# Substitutions in an antibody Fv modelled against cold shock protein ScoF

ScoF is a bacterial cold shock protein, from a family of small proteins that bind single-stranded nucleic acids. The site considered here comprised an aromatic patch on its β-strands and the charged loops around it.

Target sequence, possibly one domain of the protein: MAEGRIKKLTDKGFGFIDTGRGADMFFHMSNLEGVRFDDLREGQQVSYNPGRGPKGERAENVRPI

Starting Fv: VH: QVQLVQSGAEVKKPGSSVKVSCKASGGTFSISSVSWVRQAPGQGLEWMGWIVPDVSYTNYAQKFQGRVIITADESSNTAYMELNSLKSEDTAVYYCAKYDLSFLIDDDDDDVDGLYIWGQGTMVTVSS VL: DIVLTQTPLSLPVSLGDQASISCRSSQSLDELLYGNDLHWYLQKPGQSPKLLIYKISNRYSGVPDRFSGSGSGTDFTLKISRVEAEDLGVYFCSQGGPLSPLTFGAGTKLELK

Here is the predicted structure of the unmutated complex.
Amino acid sequence: MAEGRIKKLTDKGFGFIDTGRGADMFFHMSNLEGVRFDDLREGQQVSYNPGRGPKGERAENVRPI
Amino acid sequence: QVQLVQSGAEVKKPGSSVKVSCKASGGTFSISSVSWVRQAPGQGLEWMGWIVPDVSYTNYAQKFQGRVIITADESSNTAYMELNSLKSEDTAVYYCAKYDLSFLIDDDDDDVDGLYIWGQGTMVTVSS
Amino acid sequence: DIVLTQTPLSLPVSLGDQASISCRSSQSLDELLYGNDLHWYLQKPGQSPKLLIYKISNRYSGVPDRFSGSGSGTDFTLKISRVEAEDLGVYFCSQGGPLSPLTFGAGTKLELK
Repeated sequence: MAEGRIKKLTDKGFGFIDTGRGADMFFHMSNLEGVRFDDLREGQQVSYNPGRGPKGERAENVRPI
Repeated sequence: QVQLVQSGAEVKKPGSSVKVSCKASGGTFSISSVSWVRQAPGQGLEWMGWIVPDVSYTNYAQKFQGRVIITADESSNTAYMELNSLKSEDTAVYYCAKYDLSFLIDDDDDDVDGLYIWGQGTMVTVSS
Repeated sequence: DIVLTQTPLSLPVSLGDQASISCRSSQSLDELLYGNDLHWYLQKPGQSPKLLIYKISNRYSGVPDRFSGSGSGTDFTLKISRVEAEDLGVYFCSQGGPLSPLTFGAGTKLELK
């Protein structure tokens, strides 16, 4: 379980998490939990897990904290 | 099927600027990053930066920070690279290339990764 | 920043030879968030680069099986089991995912003796 902040949001159901490590992490609304994508805002703190195997470049289980 | 079609060759004087376009044909730039990569004559490939057109989110190579501006017009499926304060060493072929994000959305592993589609290149010559 | 060092810079071959091209990263890719985004491109004279191998070992569509990629950590290799005339050109390794800075090796020119 890692933490970051929403950095960018699109109107196409995806966005980017600032991980604090220089590389931003992609997430899609299908991996968002506990909130609607439209209710997210830039700067929102989130918890997430990196994806598995070939999907390791995306955030999964994205949840506001 | 998707092709990246770039604007034509340009001859520029030192100190001027150039803006190269890259249009997606037969597809879109949605859910992708578009990189700009240049190649001076007889030299290797040099990454300049990328844009995610959906949000105009950019990342620039440190060498070009302050001189390069990458933009996109989502409605026309066109990305742009502008390089300012041109010098003779900026003489190069400039490529756009597409890197898809769609692999990160679904659970299928069949999507290709890497810069899998490149534009035809745009020669920019900077001379007195 | 990751530096990719390709060796050799020039690789003279005869048709039918096996060829091996090395790409070494300045930092172990196992330590990166996008650690398996090591790719290989071929650029033939007068053409744009074309994707050959993605994520270390996966052949792009239409790439013959005489091409193979391997490696881990800092050391990566592209092999051509039997060089054909259409394989001549410059090979570049690259590192980076869709949302990271990209870097390229300096290139390896595969050319006839």

All structures and binding outcomes came from computational prediction, and none was measured. Residues are numbered sequentially along each chain, without an antibody numbering scheme. Binder residues are marked heavy or light, and all others belong to the target. Each mutant was made from the best design so far, called the reference, and compared with it.

## CDR-L3, CDR-H3 and neighbouring light-chain loops

The first mutant carried light P98→S, replacing a CDR-L3 proline that only grazed E57. Its predicted effect on binding was a probable wash. The serine formed a hydrogen bond with E57 involving the backbone, and heavy L101 gained contact with F14. The new bond may have done little more than replace one to water.

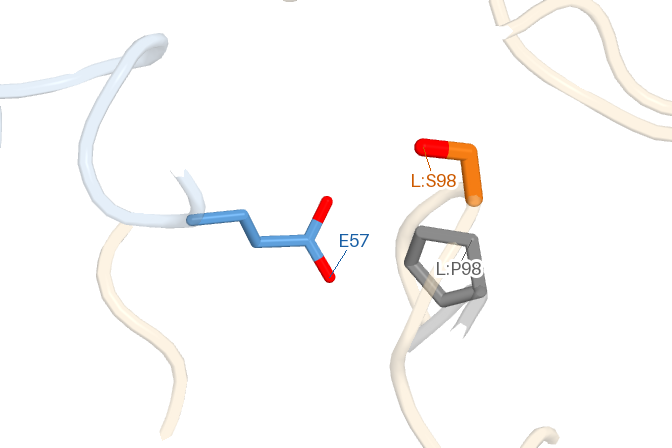
Light P98→S beside target E57, with the old side chain in gray, the new one in orange and target residues in blue. Throughout, dashed lines are the polar contacts of just the one model drawn; only those that persist from model to model count as bonds in the text.

Heavy L101→F enlarged a CDR-H3 leucine that rested on F26. The prediction placed this mutant level with the reference. The ring spanned F14, F16 and F26, and light Y34 reached A23, but heavy D106 lost its backbone hydrogen bond to R58. Wider coverage of the aromatic patch may have been offset by a small disturbance further along the loop.

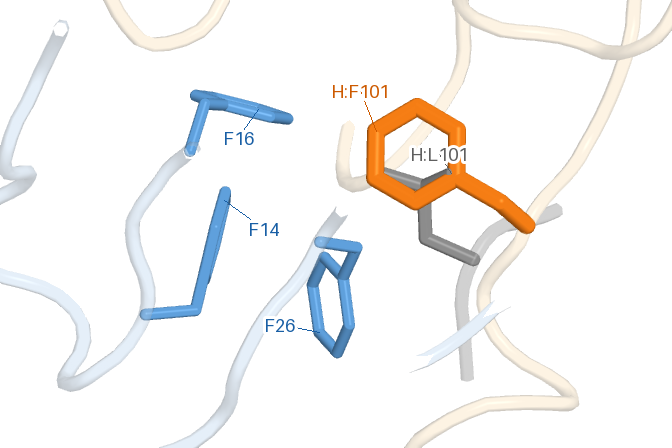
Heavy L101→F with target F14, F16 and F26.

Three substitutions were made together: heavy D107→W, heavy D109→G and light Y34→S. In CDR-H3, heavy D107 had formed a salt bridge with R58, and heavy D109 had brushed P54 and K55. In CDR-L1, light Y34 had hydrogen-bonded to the D24 backbone and lain against E57. The computed outcome for binding was a decline. The pose shifted, and the tryptophan lay along G53, K55, G56 and R58 with a backbone hydrogen bond to K55, while the glycine and serine made only marginal contact. Heavy F103 and heavy D106 lost their backbone bonds to K55. The added packing apparently failed to repay the lost polar contacts, although no single substitution could be blamed.

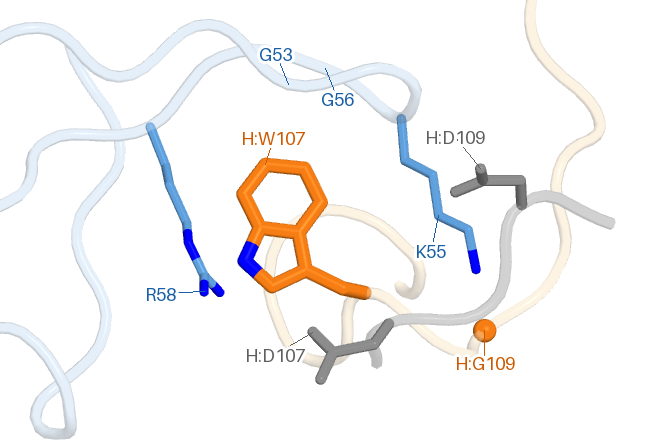
Heavy D107→W and heavy D109→G with target G53, K55, G56 and R58, the old binder superimposed on the new pose.

The next mutant combined heavy F103→I, light G35→F and light Y60→A. Heavy F103, in CDR-H3, had covered P54 and K55 and made a backbone hydrogen bond to K55. Neither light G35 in CDR-L1 nor light Y60 in CDR-L2 had touched the target consistently. Predicted affinity improved, and this mutant became the reference. The isoleucine kept the backbone bond but gave up the packing, light F35 settled against G53 and P54, and light A60 made no lasting contact. Heavy D106 and heavy D108 each lost a backbone bond. A ring supplied by the light chain may have suited this target loop better, but the three contributions were not separated.

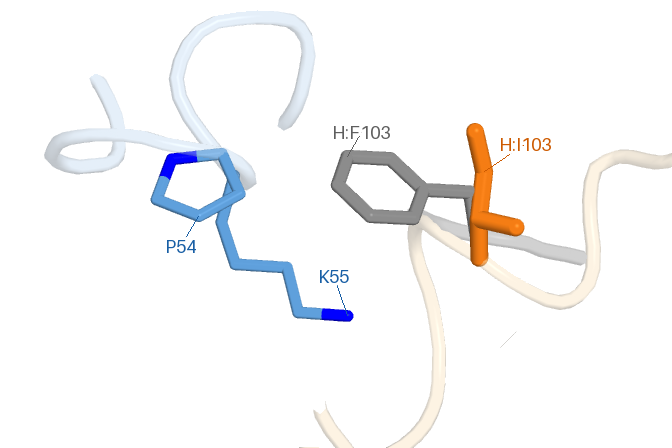
Heavy F103→I with target P54 and K55.

## The rim and the aromatic patch

Heavy S30→D placed an acid in CDR-H1, where the serine had lain against K12. The modelled complex showed essentially unchanged binding, and the substitution was not kept. The aspartate scarcely reached K12, while heavy D54 packed against that lysine and heavy I105 gained a backbone hydrogen bond to target S30. Since K12 already had heavy D54 and heavy E74 as partners, a third acid probably had little to add.

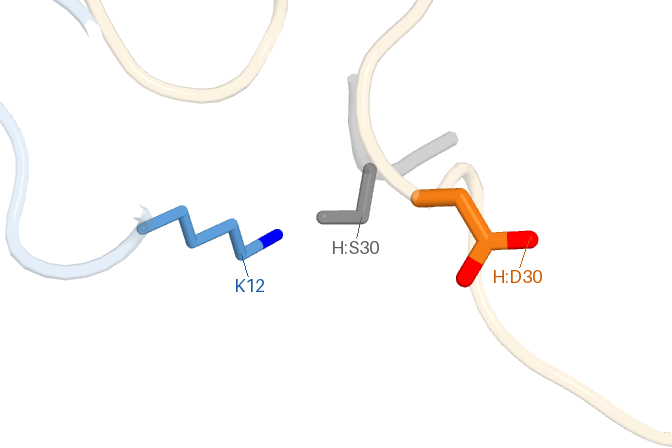
Heavy S30→D beside target K12.

Light P98→V again replaced the proline at the fringe of E57. The predicted result was probably neutral. Valine packed against E57, heavy Y57 engaged K7 while losing its bond to the D24 backbone, and heavy V55 left F16. With serine and valine both tolerated, this position seemed fairly indifferent among small side chains.

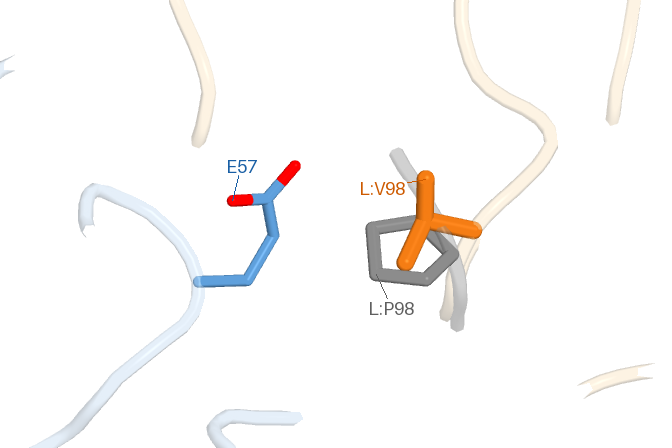
Light P98→V beside target E57, the old binder superimposed on the new pose.

Heavy L101→I exchanged the leucine on F26 for its isomer. The prediction placed the mutant below the reference. Isoleucine still touched F26, so the contacts did not explain the decline. Because the larger phenylalanine had been tolerated, one possible cause was branching at the β-carbon, which crowds the backbone and restricts loop shape.

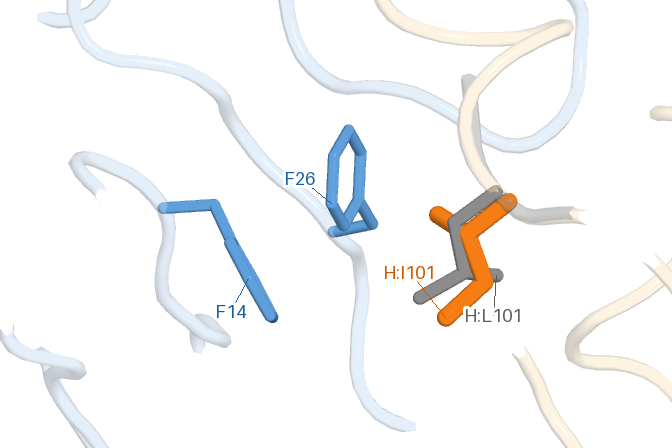
Heavy L101→I with target F14 and F26.

In CDR-H2, heavy Y57→R replaced a tyrosine that contacted K8, F16 and D24 and hydrogen-bonded to the D24 backbone. The expected outcome was weaker binding. Arginine kept the F16 and D24 contacts and added a salt bridge with D24, but no longer touched K8. Light D37 also ceased to sit near the like charge of E57. A flat ring may have fitted this surface better than a flexible cation, particularly near the positive K7 and K8.

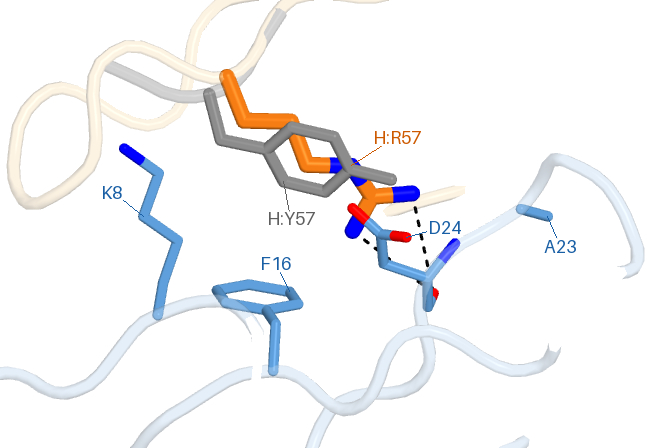
Heavy Y57→R with target K8, F16, A23 and D24.

## CDR-L1 and the base of CDR-H3

Light L32→Q altered a CDR-L1 leucine that had no persistent contact with the target. Computed affinity was about the same, and the leucine was retained. Glutamine reached R52 and hydrogen-bonded to the G51 backbone. At this edge of the site, the cost of ordering and desolvating a flexible side chain may have cancelled the gain.

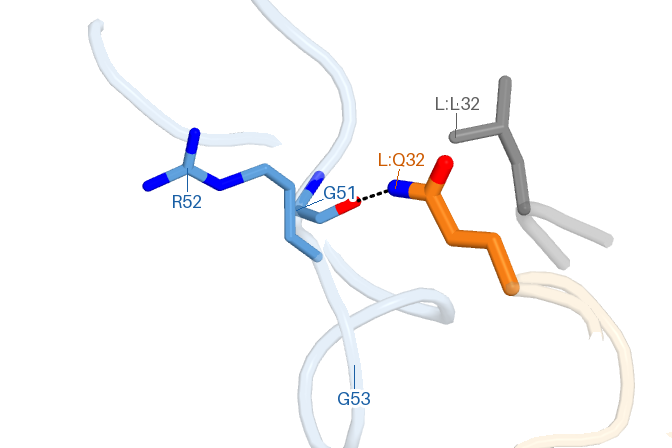
Light L32→Q with target G51, R52 and G53.

Heavy L115→E introduced a charge near the base of CDR-H3, where the leucine had made no regular contact with the target. Following this substitution, the complex showed greatly improved predicted binding, and the mutant became the reference. The glutamate made no regular contact either, but the pose shifted. Heavy S30 exchanged packing on K12 for a hydrogen bond, heavy Y57 reached K7 and bonded to the D24 side chain instead of its backbone, and heavy V55 left F16. These modest changes did not readily account for so large a gain. The effect was presumably indirect, perhaps through the way CDR-H3 sat between the two variable domains.

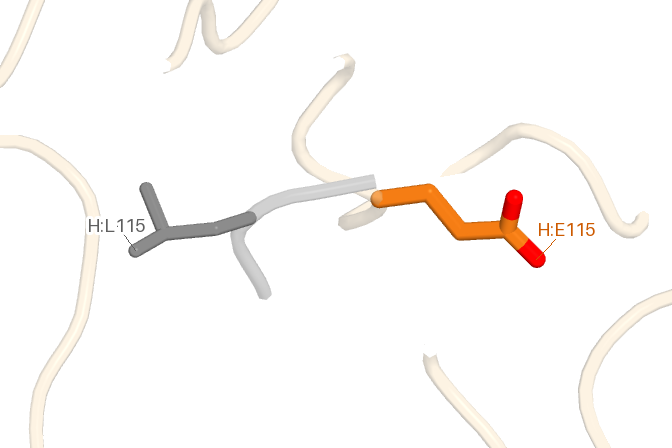
Heavy L115→E, the old binder superimposed on the new pose, with no target residue near enough to draw.

Light L33→F, light F35→Y and light P98→L were then combined. In the new reference, light L33 of CDR-L1 nestled against T19, R21 and M25, light F35 against R52, and light P98 against E57. The prediction was a probable impairment, and a large one. Light F33 kept R21 and M25 but traded T19 for P50, light Y35 moved to G53, and light L98 stayed on E57. Light Y34 lost its hydrogen bond to the D24 backbone. Enlarging both of its neighbours may have displaced that tyrosine, although a cost from light L98 could not be excluded.

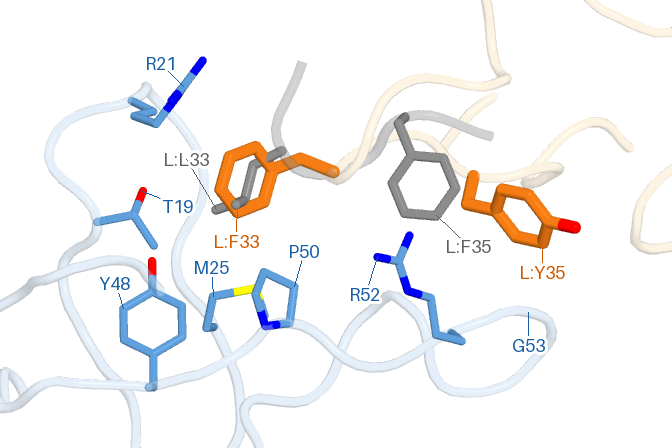
Light L33→F and light F35→Y with target T19, R21, M25, Y48, P50, R52 and G53.

## CDR-H3 and the surrounding contacts

Heavy L101→I was tested on this reference too, in which the leucine touched both F16 and F26. Its predicted binding fell below that of the reference. Isoleucine retained both partners, so the contacts again offered no explanation. The same result in two backgrounds supported the inference that side-chain shape mattered here beyond hydrophobicity alone.

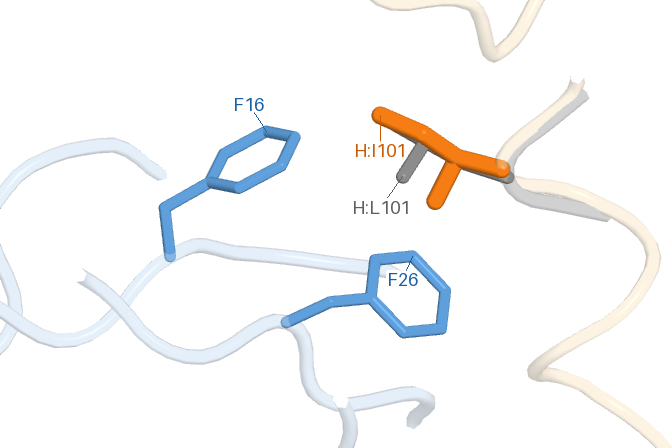
Heavy L101→I with target F16 and F26.

Another mutant joined heavy V55→I, heavy Y99→K and light L32→I. Heavy V55, in CDR-H2, had rested on K8 and T10, while heavy Y99 in CDR-H3 had only skimmed E57 and light L32 had only skimmed R21. The computed outcome for binding was a steep decline. Heavy I55 added contact with F16 and heavy K99 formed a salt bridge with E57, whereas light I32 had no consistent partner and light L33 lost R21. The contacts explained the result poorly. The tyrosine may have supported the base of CDR-H3, where a lysine could be costly to bury, but that substitution was not tested alone.

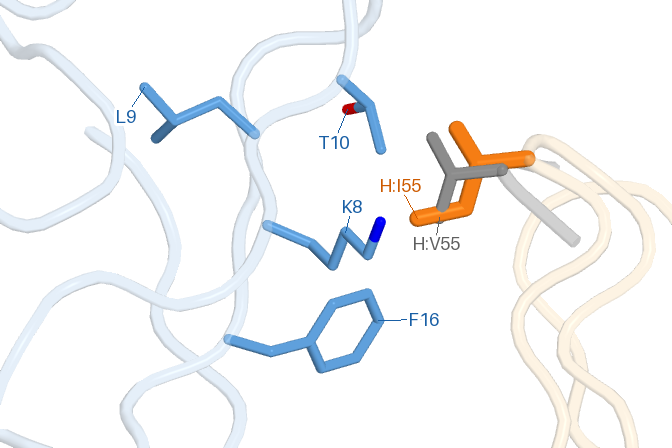
Heavy V55→I with target K8, L9, T10 and F16.

Heavy L104→Q and heavy D108→Y, both in CDR-H3, were paired with light L33→F. Heavy L104 had contacted F26, K55 and E57 and made a backbone hydrogen bond to R58. Heavy D108 had made one to K55, and light L33 had sat against T19, R21 and M25. Predicted affinity was reduced. Glutamine kept only F26 and the R58 bond, the tyrosine hardly reached K55, and light F33 moved to R52, packing there with a backbone hydrogen bond. Light Y34 left A23 for T19, R21 and P50, and the backbone bonds of heavy I103 to K55 and heavy D106 to R58 disappeared. A looser CDR-H3 and a rearranged CDR-L1 could each have contributed.

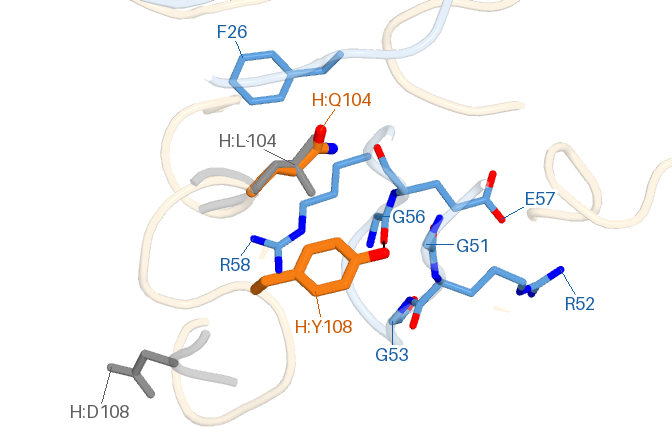
Heavy L104→Q and heavy D108→Y with target F26, G51, R52, G53, G56, E57 and R58.

Heavy L101→I was next accompanied by heavy D106→S and light S100→T. Heavy L101 had lain on F16 and F26, and light S100, in CDR-L3, on A23. Heavy D106, in CDR-H3, had formed a salt bridge with K55 and backbone hydrogen bonds to K55 and R58. The modelled complex showed severely impaired binding. Serine preserved the backbone bonds but not the salt bridge, isoleucine lost F16, and threonine drew back from A23. Backbone-mediated bonds from light K55 to target P54 and from light L99 to D24 also vanished. Since the isoleucine alone had cost less, one or both of the other substitutions probably added to the decline.

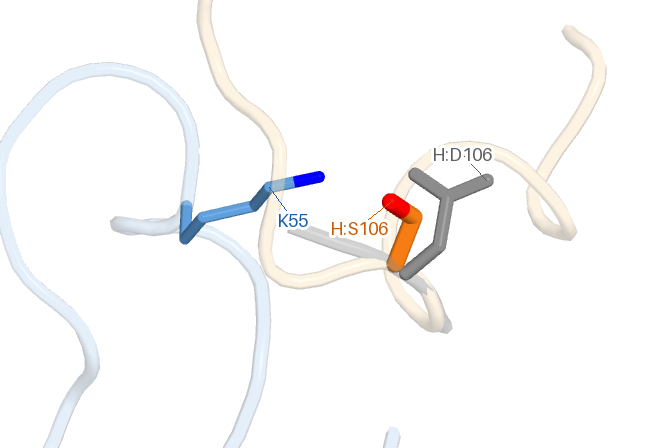
Heavy D106→S beside target K55.

Heavy D106→M was combined with light D37→F and light P101→T. Heavy D106 had held K55 and R58 as above, light D37 in CDR-L1 had sat close to the like-charged E57, and light P101 in CDR-L3 had just reached G22. The predicted effect on binding was a probable impairment. Methionine kept the backbone bonds without the salt bridge, phenylalanine packed against E57, and threonine made no lasting contact. Heavy V55 lost K8, and light L33 lost R21. Any relief of repulsion at E57 was apparently outweighed, possibly by the loss of the charge pair with K55.

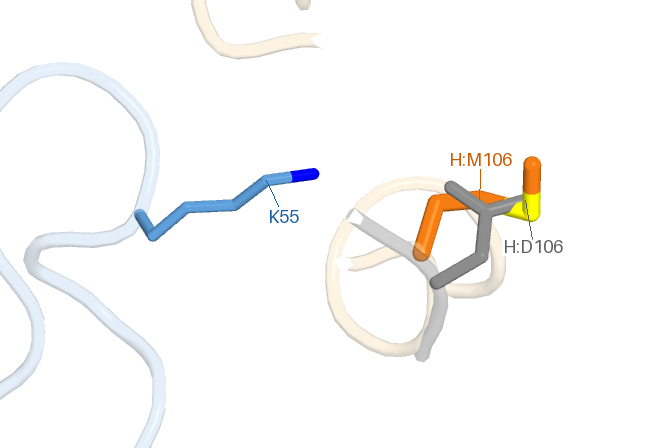
Heavy D106→M beside target K55.

## The interface as a whole

The best design was the reference established by heavy L115→E, which also carried heavy F103→I, light G35→F and light Y60→A. Its predicted binding was far better than that of the starting Fv, and its interface was modelled with confidence.

Final Fv: VH: QVQLVQSGAEVKKPGSSVKVSCKASGGTFSISSVSWVRQAPGQGLEWMGWIVPDVSYTNYAQKFQGRVIITADESSNTAYMELNSLKSEDTAVYYCAKYDLSILIDDDDDDVDGEYIWGQGTMVTVSS VL: DIVLTQTPLSLPVSLGDQASISCRSSQSLDELLYFNDLHWYLQKPGQSPKLLIYKISNRASGVPDRFSGSGSGTDFTLKISRVEAEDLGVYFCSQGGPLSPLTFGAGTKLELK

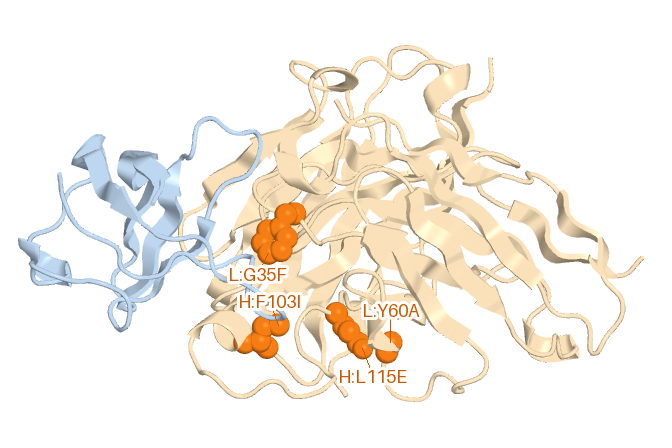
The final complex, with the target in pale blue, the binder in pale orange and the side chains that differ from the start as orange spheres.

The predictions favored a hydrophobic centre over the target's F14, F16 and F26, supplied by heavy I31, heavy V52, heavy L101, heavy L104, heavy I105 and light L99. At heavy position 101, leucine or phenylalanine was preferred to isoleucine. At heavy position 57, a tyrosine spanning K7, K8, F16 and D24 was preferred to arginine.

Around this centre, the favored design met the target's charges with opposite ones. Heavy D54 and heavy E74 paired with K12, heavy D106 with target K55, heavy D107 with R58, and light K55 with E57. Backbone hydrogen bonds tied CDR-H3 to target K55 and R58, and light Y34 and light L99 to D24. CDR-L1 contributed leucine at light position 33 and phenylalanine at light position 35, although these positions were varied only alongside others. The one gain traceable to a single substitution came from glutamate at heavy position 115, outside the contact surface.

The predictions argued against isoleucine at heavy position 101 and arginine at heavy position 57. With less certainty about the cause, they also disfavored combinations that removed the acid from heavy D106 or heavy D107, made heavy L104 polar, replaced heavy Y99 with lysine, enlarged light L33 or shortened light Y34. Single substitutions that added contacts at the rim brought no predicted gain, so the favored course was to preserve the fit of the hydrophobic centre and the charge pairs and backbone bonds around it.